User: This site mixes charged side chains with aromatic and aliphatic ones, so a binder must cover greasy patches without stranding a charge. The target is a VRR-NUC domain-containing protein from Enterococcus, and the binder is a nanobody, numbered sequentially along its chain.

Target: MILEKDVESYFKKQIEKKGAWCPKWESPGTRGVPDRLVFLPEGRITVVEMKRPKGGVVSKSQKKIAEKLRDLGHSVWHCYSKEEADWLINTFEEMGWLQ

Starting nanobody: QVQLVESGGGLVQAGDSLRLACAASGITSSIDEMGWFRQAPGKEREYIARIQVRGGRTYYADSVKGRYTISRDNAKNTAYLQMNSLKPEDTANYYCAALALVETGGRYYRKLYWGQGTQVTVSS

The two are predicted to dock like this:
Amino acid sequence: MILEKDVESYFKKQIEKKGAWCPKWESPGTRGVPDRLVFLPEGRITVVEMKRPKGGVVSKSQKKIAEKLRDLGHSVWHCYSKEEADWLINTFEEMGWLQ
Amino acid sequence: QVQLVESGGGLVQAGDSLRLACAASGITSSIDEMGWFRQAPGKEREYIARIQVRGGRTYYADSVKGRYTISRDNAKNTAYLQMNSLKPEDTANYYCAALALVETGGRYYRKLYWGQGTQVTVSS
Repeated sequence: MILEKDVESYFKKQIEKKGAWCPKWESPGTRGVPDRLVFLPEGRITVVEMKRPKGGVVSKSQKKIAEKLRDLGHSVWHCYSKEEADWLINTFEEMGWLQ
Repeated sequence: QVQLVESGGGLVQAGDSLRLACAASGITSSIDEMGWFRQAPGKEREYIARIQVRGGRTYYADSVKGRYTISRDNAKNTAYLQMNSLKPEDTANYYCAALALVETGGRYYRKLYWGQGTQVTVSS
């Protein structure tokens, strides 16, 4: 069984190999922030929400935070598997955020 | 789903300017970013520029910084790429891309939609 923490650990490891820094985002007093901040080369920052492969759903508070971030021009990425982590990192490379 | 149609390509001389357009249709409210990429024969696809739909923030690859400007007409769901001081090395097939948020079965995905491309040829 693949847990959310397994997907999260894989994503962090893989993206940091590409020159990013991927610390956990903790915000006491604010529910629903994405799991990870992703600091990318050239001053770029994005955020990633990790979900377990089976039964992972975006909560109401997570939707509210994601909408707020989107309204401010920040994308919230969702990652449900190691395969999606690979896809997401490749997408960042295609967009010119990573090498 | 989203469909993208590029236009404005053609044959120009070095030093000329050219303006590309990318019109988006379909579920355009799902689009968070639009951008331009190019691919010369035998080479990998190269990122050029992108623009965030909300807030209008722009990003450029170093290879085109200072020469290209991306903009967007929100009412028309159209992104533009103004290309100045063109060089023969800018010769390529130029593709529009749109990054959209898609929800299916309670899951959220990002999907990158591509246009068919428009050819730009810069002669010396």

Model: All structures and binding effects here are computed, not measured. The starting nanobody, our initial working design, has no reliably predicted position on the target.

User: Is the variant with Q52T in CDR2 and Y108V in CDR3 a tighter or a looser binder?

Model: Neither; predicted affinity roughly matches the working design, which stays. Both side chains shrink, and the placement remains uncertain.

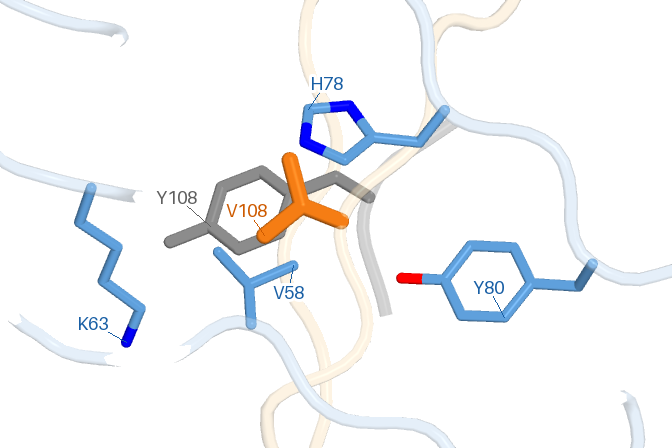
Y108V near target Val58, Lys63, His78 and Tyr80, with the old side chain gray, the new one orange and target residues blue. Only one of the repeated predictions is pictured each time, with dashes for its possible hydrogen bonds; a bond that most other predictions lack is treated as absent in the text.

User: Suppose S30T and D32I were present in CDR1. Would it become a poorer binder?

Model: Yes, a predicted poorer one. The loop loses a charge and becomes greasier, but no dependable contacts explain the drop.

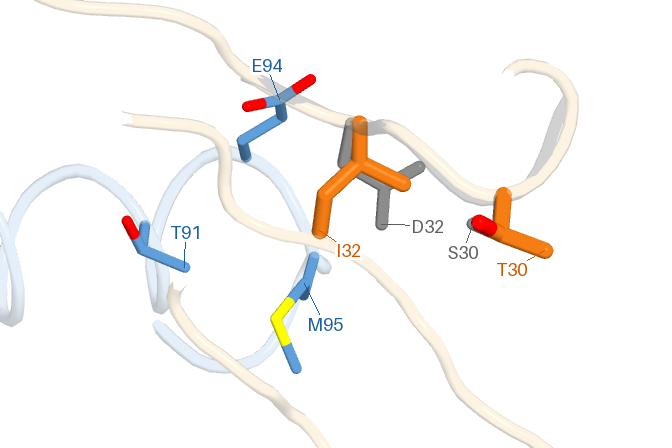
S30T and D32I near target Thr91, Glu94 and Met95, with the old binder laid onto the new pose.

User: In what direction, if any, would R107D with Y108E move binding?

Model: Downward, by prediction. CDR3 becomes more acidic, though without a settled pose no particular repulsion can be blamed.

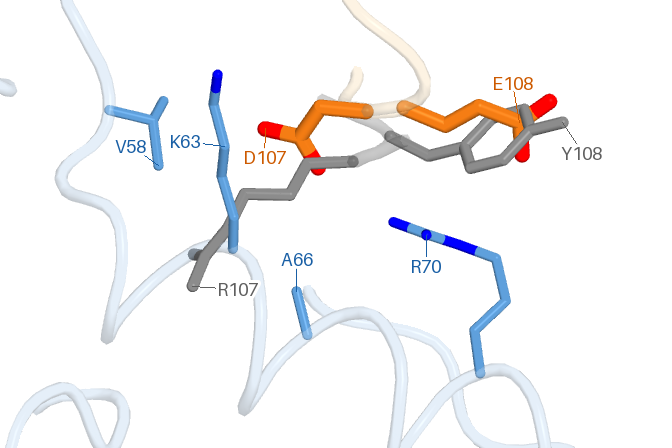
R107D and Y108E near target Val58, Lys63 and Arg70, with the old binder superposed on the new pose.

User: Does L112F in CDR3 give a tighter or a looser binder?

Model: Looser, in the model. An aromatic ring replaces a branched chain, with no trustworthy contacts to say why.

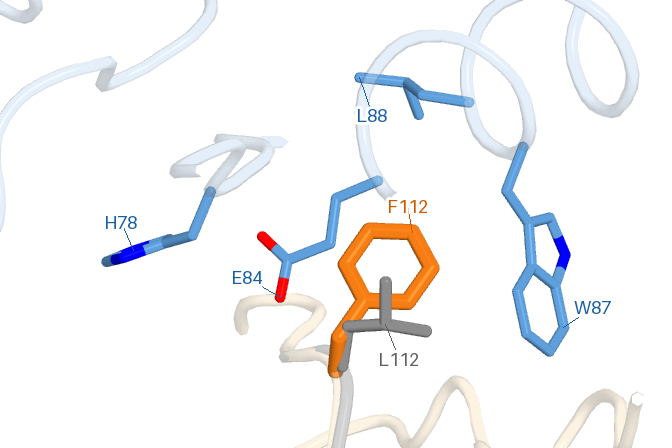
L112F near target His78, Glu84 and Trp87, with the old binder overlaid on the new pose.

User: With G106W in CDR3, would it be a poorer binder?

Model: Yes, it is expected to be. Tryptophan adds bulk and removes glycine's backbone freedom; either might matter, but the docking stays unresolved.

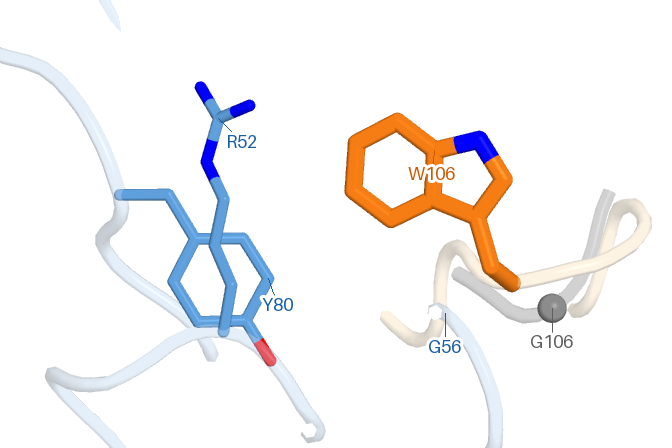
G106W near target Arg52, Gly56 and Tyr80.

User: Which way would D32A, R107I and R110I move binding?

Model: Downward, as computed. Charges in CDR1 and CDR3 give way to hydrocarbon, and no clear interface emerges.

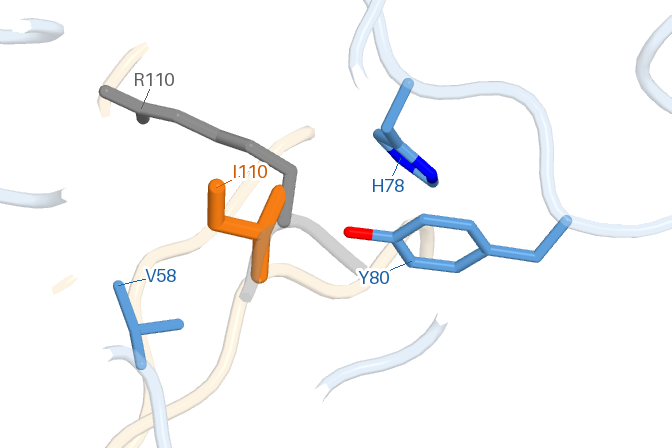
R110I near target Val58, His78 and Tyr80, with the old binder laid onto the new pose.

User: Is D32W with R57Y tighter or looser?

Model: Looser, the prediction says. Aromatic rings replace charges in CDR1 and CDR2, again without a credible pose to interpret.

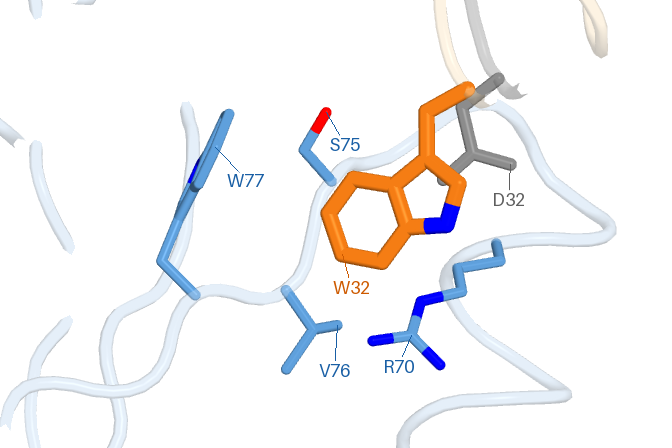
D32W near target Arg70, Ser75, Val76 and Trp77.

User: Suppose R50K and L112G were present. Would binding suffer?

Model: Yes, modelled binding weakens. CDR2 keeps its charge while CDR3 loses a hydrophobic side chain, but the placement is too doubtful to assign a cause.

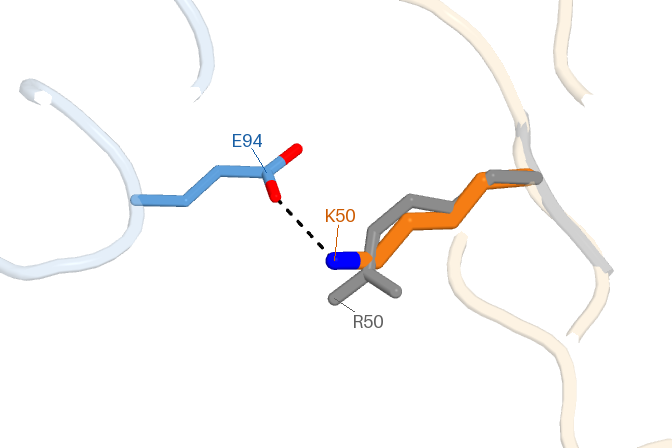
R50K near target Glu94, with the old binder superposed on the new pose.

User: Where would R54E with G106N take binding?

Model: Downward, by prediction. A CDR2 charge reverses and CDR3 loses a glycine, with no firm contacts to explain it. The starting sequence remains the working design.

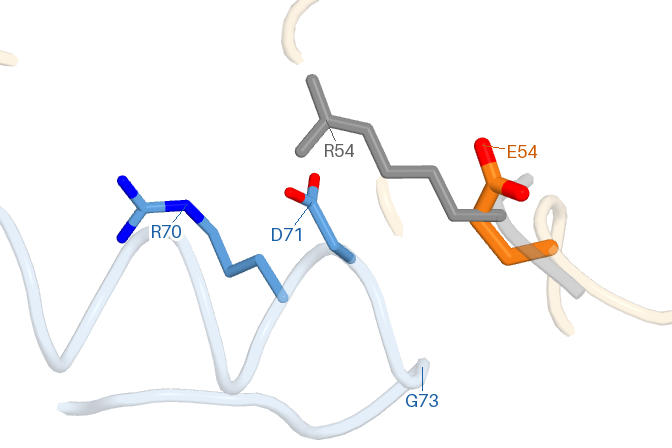
R54E near target Arg70, Asp71 and Gly73.

User: Is the K111Y variant, in CDR3, tighter or looser?

Model: Far tighter, as predicted, and it becomes the working design. The nanobody now has a defined pose, yet its Tyr111 makes no persistent target contact, so direct contacts don't explain the gain. Trading flexible, charged lysine for a ring may help organize the loop.

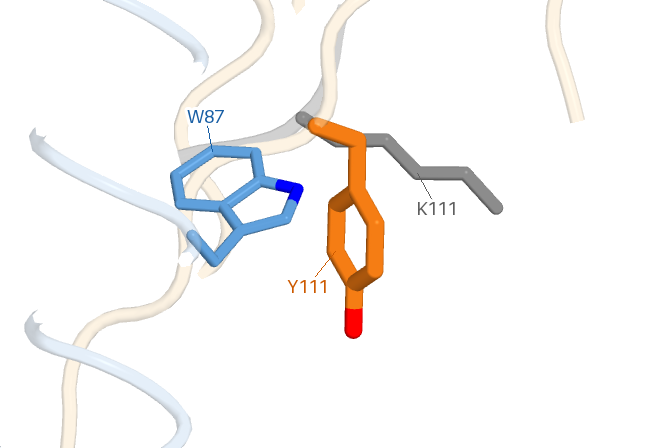
K111Y near target Trp87.

User: Would L99A, Y108I and L112S, all in CDR3, make it a poorer binder?

Model: Yes, a far poorer one in the model, and the defined pose disappears. In the working design, binder Leu99 rests on target Trp77, and binder Leu112 grazes target Trp87, Thr91 and Glu94. Binder Tyr108 lies against target Val58 and His78, its backbone hydrogen-bonding to target Tyr80. Lost hydrophobic surface is a plausible cause, though no substitution is isolated.

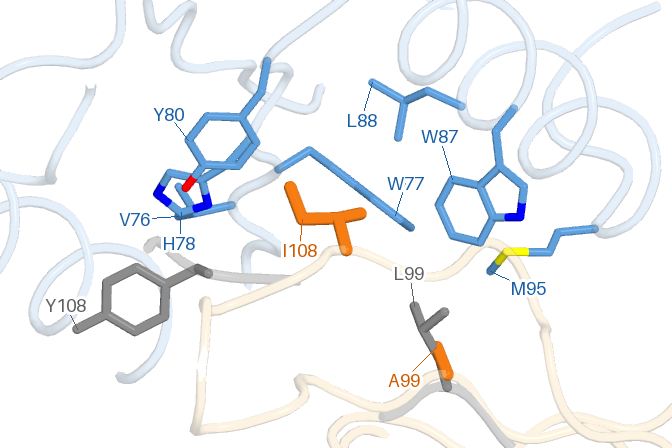
L99A and Y108I near target Trp77, His78 and Tyr80, with the variant laid onto the earlier design's pose.

User: In what direction would Q52N with L112F move binding?

Model: Upward, by prediction, and both are carried forward. Binder Asn52 keeps glutamine's hydrogen bond to the target Gly73 backbone, while binder Phe112 settles against target Trp87 and Thr91, which leucine only brushed. CDR1 gains contacts with target Arg70, although others go, including binder Phe37 against target Met95.

Fuller packing by the ring may help, but the credit is shared. L112F alone lowered predicted binding in the starting sequence, so any benefit depends on context.

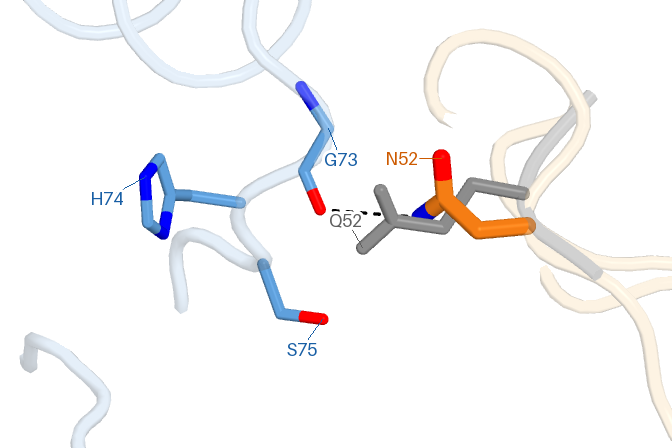
Q52N near target Gly73, His74 and Ser75.

User: Is the variant with G106P, Y109F and F112L tighter or looser?

Model: Far looser, as computed, and the pose shifts. Binder Gly106 makes a backbone hydrogen bond with target Val58; proline, which has no amide hydrogen, loses it. Binder residue 109 moves from target Tyr80 to Glu84, and residue 112 leaves target Trp87 and Thr91 for Met95. Any of these could contribute.

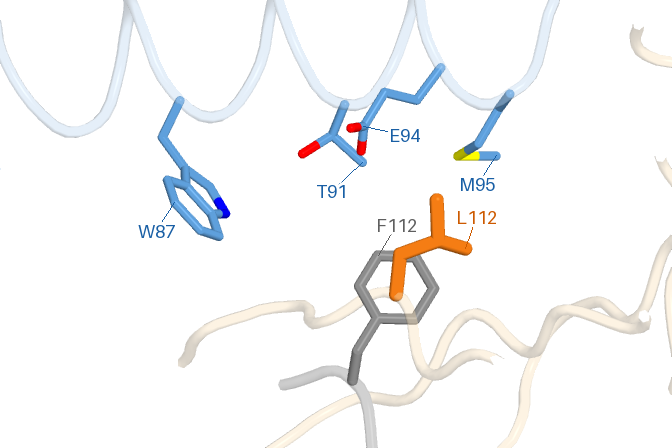
F112L near target Trp87, Thr91, Glu94 and Met95.

User: Suppose I31V, Y59F and E103T were present. Would it be a poorer binder?

Model: Yes, a predicted poorer one, with a shifted pose. Binder residue 31 skims target Arg70 either way, while residue 59 loses its light touch on target Met95 and Gly96. Threonine cannot replace binder Glu103's salt bridge to target Lys63, a likely but unisolated cost.

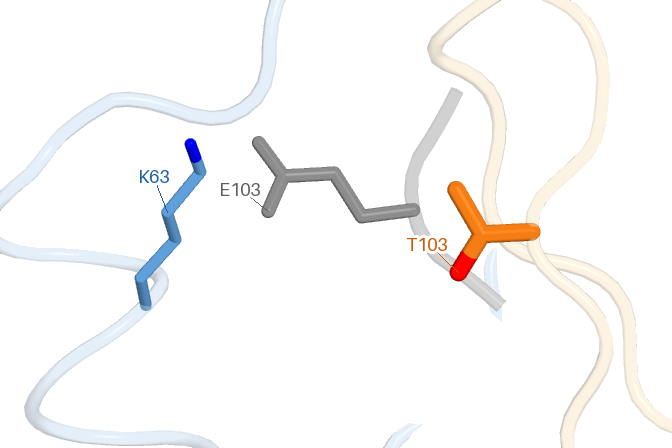
E103T near target Lys63.

User: Which way would L101Y in CDR3 move binding?

Model: Sharply downward, in the model. Tyrosine lies against target Arg70 and His78 just as leucine does, but binder Ser29, Ser30 and Asp32 lose their hold on that arginine. In this setting, the larger ring may disturb how CDR1 meets it.

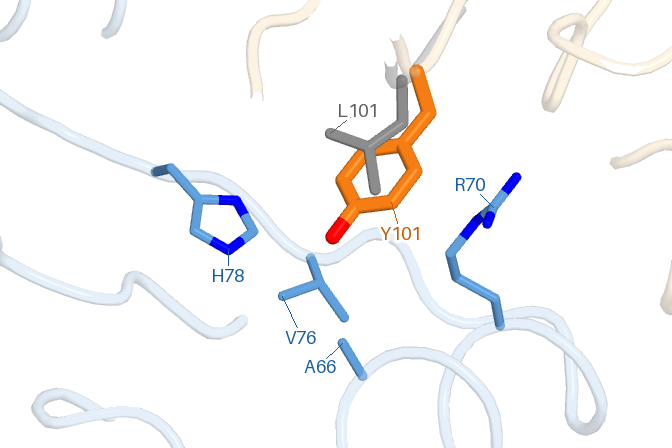
L101Y near target Ala66, Arg70, Val76 and His78.

User: Is L101Y together with Y108I and R110Y tighter or looser?

Model: Tighter, by prediction, and this becomes the working design. Like the arginine before it, binder Tyr110 touches target Trp77 and Trp87 and hydrogen-bonds to the Val76 backbone. It adds packing on target Ser75 and Val76 and a hydrogen bond to Arg70. Binder Ile108 gives up target Lys63 but keeps Val58, His78 and the backbone bond to Tyr80.

Binder Tyr101 touches target Arg70 but no longer His78. CDR1 again lets go of that arginine, while binder Asp32 now engages target Ser75. Since L101Y fares badly alone, one or both companions evidently compensate, perhaps because neutral Tyr110 suits the target's arginine better than another positive charge does.

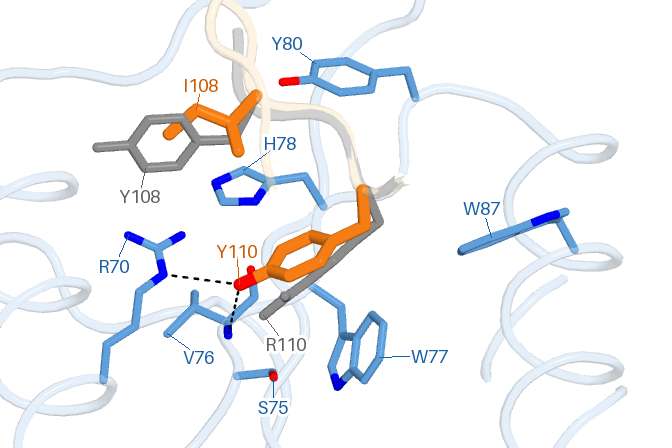
R110Y and Y108I near target Arg70, Val76, Trp77, His78 and Tyr80.

User: Would Y101W make it a poorer binder?

Model: No, it is predicted to be about as good as before, so tyrosine stays. Either ring leans on target Arg70, and the larger one finds no new partner.

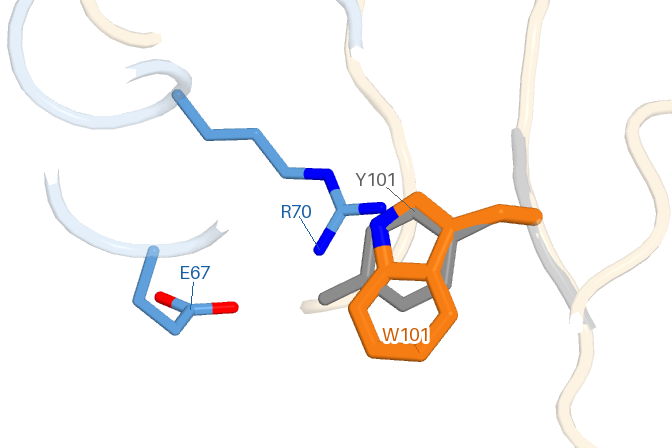
Y101W near target Glu67 and Arg70.

User: In what direction would I108F with F112L move binding?

Model: Far downward, as modelled. Binder Phe108 keeps isoleucine's contacts and adds target Lys63, but binder Leu112 loses target Thr91 and only grazes Glu94. Binder Asp32 also stops packing against target Ser75. Both variants carrying F112L fare badly, which casts suspicion on it without isolating it.

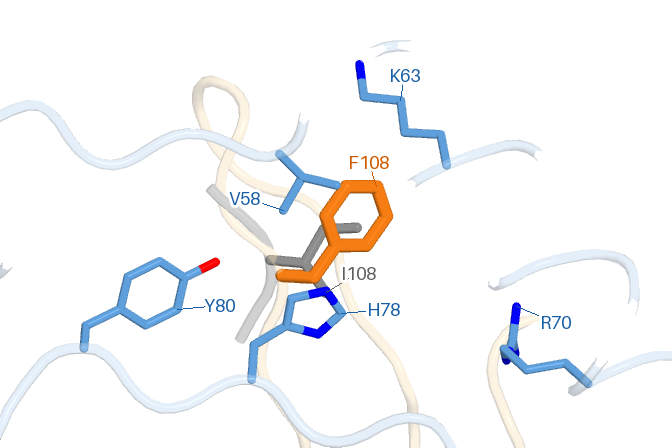
I108F near target Val58, Lys63, His78 and Tyr80.

User: Which design is best overall, and what does this target want?

Model: The best carries Q52N, L101Y, Y108I, R110Y, K111Y and L112F. It has a confidently modelled interface and is predicted to bind far better than the start.

Final nanobody: QVQLVESGGGLVQAGDSLRLACAASGITSSIDEMGWFRQAPGKEREYIARINVRGGRTYYADSVKGRYTISRDNAKNTAYLQMNSLKPEDTANYYCAALAYVETGGRIYYYFYWGQGTQVTVSS

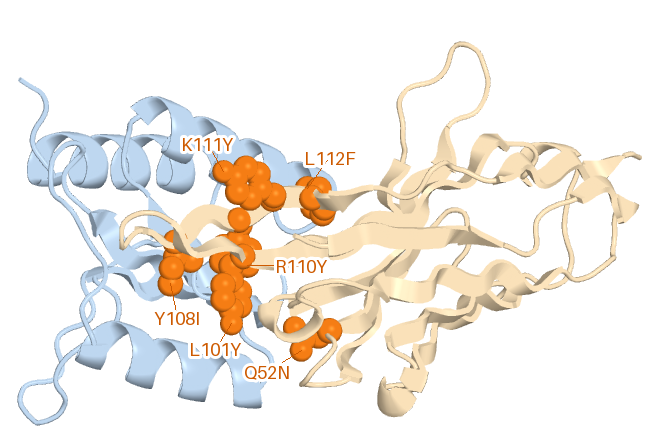
The whole final complex, with the target pale blue, the binder pale orange and side chains that differ from the start as orange spheres.

The predictions favor a CDR3 that lays hydrophobic side chains over the target's strand and neighboring helices. Binder Leu99 covers target Trp77, Ile108 covers Val58 and His78, Tyr109 meets Tyr80 and Glu84, and Phe112 meets Thr91. Binder Tyr110 combines ring packing on target Trp77 and Trp87 with hydrogen bonding. Tyrosine at binder position 111 gives the clearest single gain, apparently indirectly, while position 101 accepts tyrosine or tryptophan in the final setting.

Polar contacts surround this patch. Binder Gly106 and Ile108 use their backbones to bond with target Val58 and Tyr80, and binder Asp32 and Asn52 hydrogen-bond to target Ser75 and Gly73. Salt bridges join binder Glu103 to target Lys63, binder Arg54 to target Glu67 and Asp71, and framework Arg45 to target Glu94.

The predictions argue against replacing binder Gly106 and against L101Y on its own. From combined substitutions, and so less firmly, they also discourage shrinking binder residues 99 and 112 or removing the charge at 103.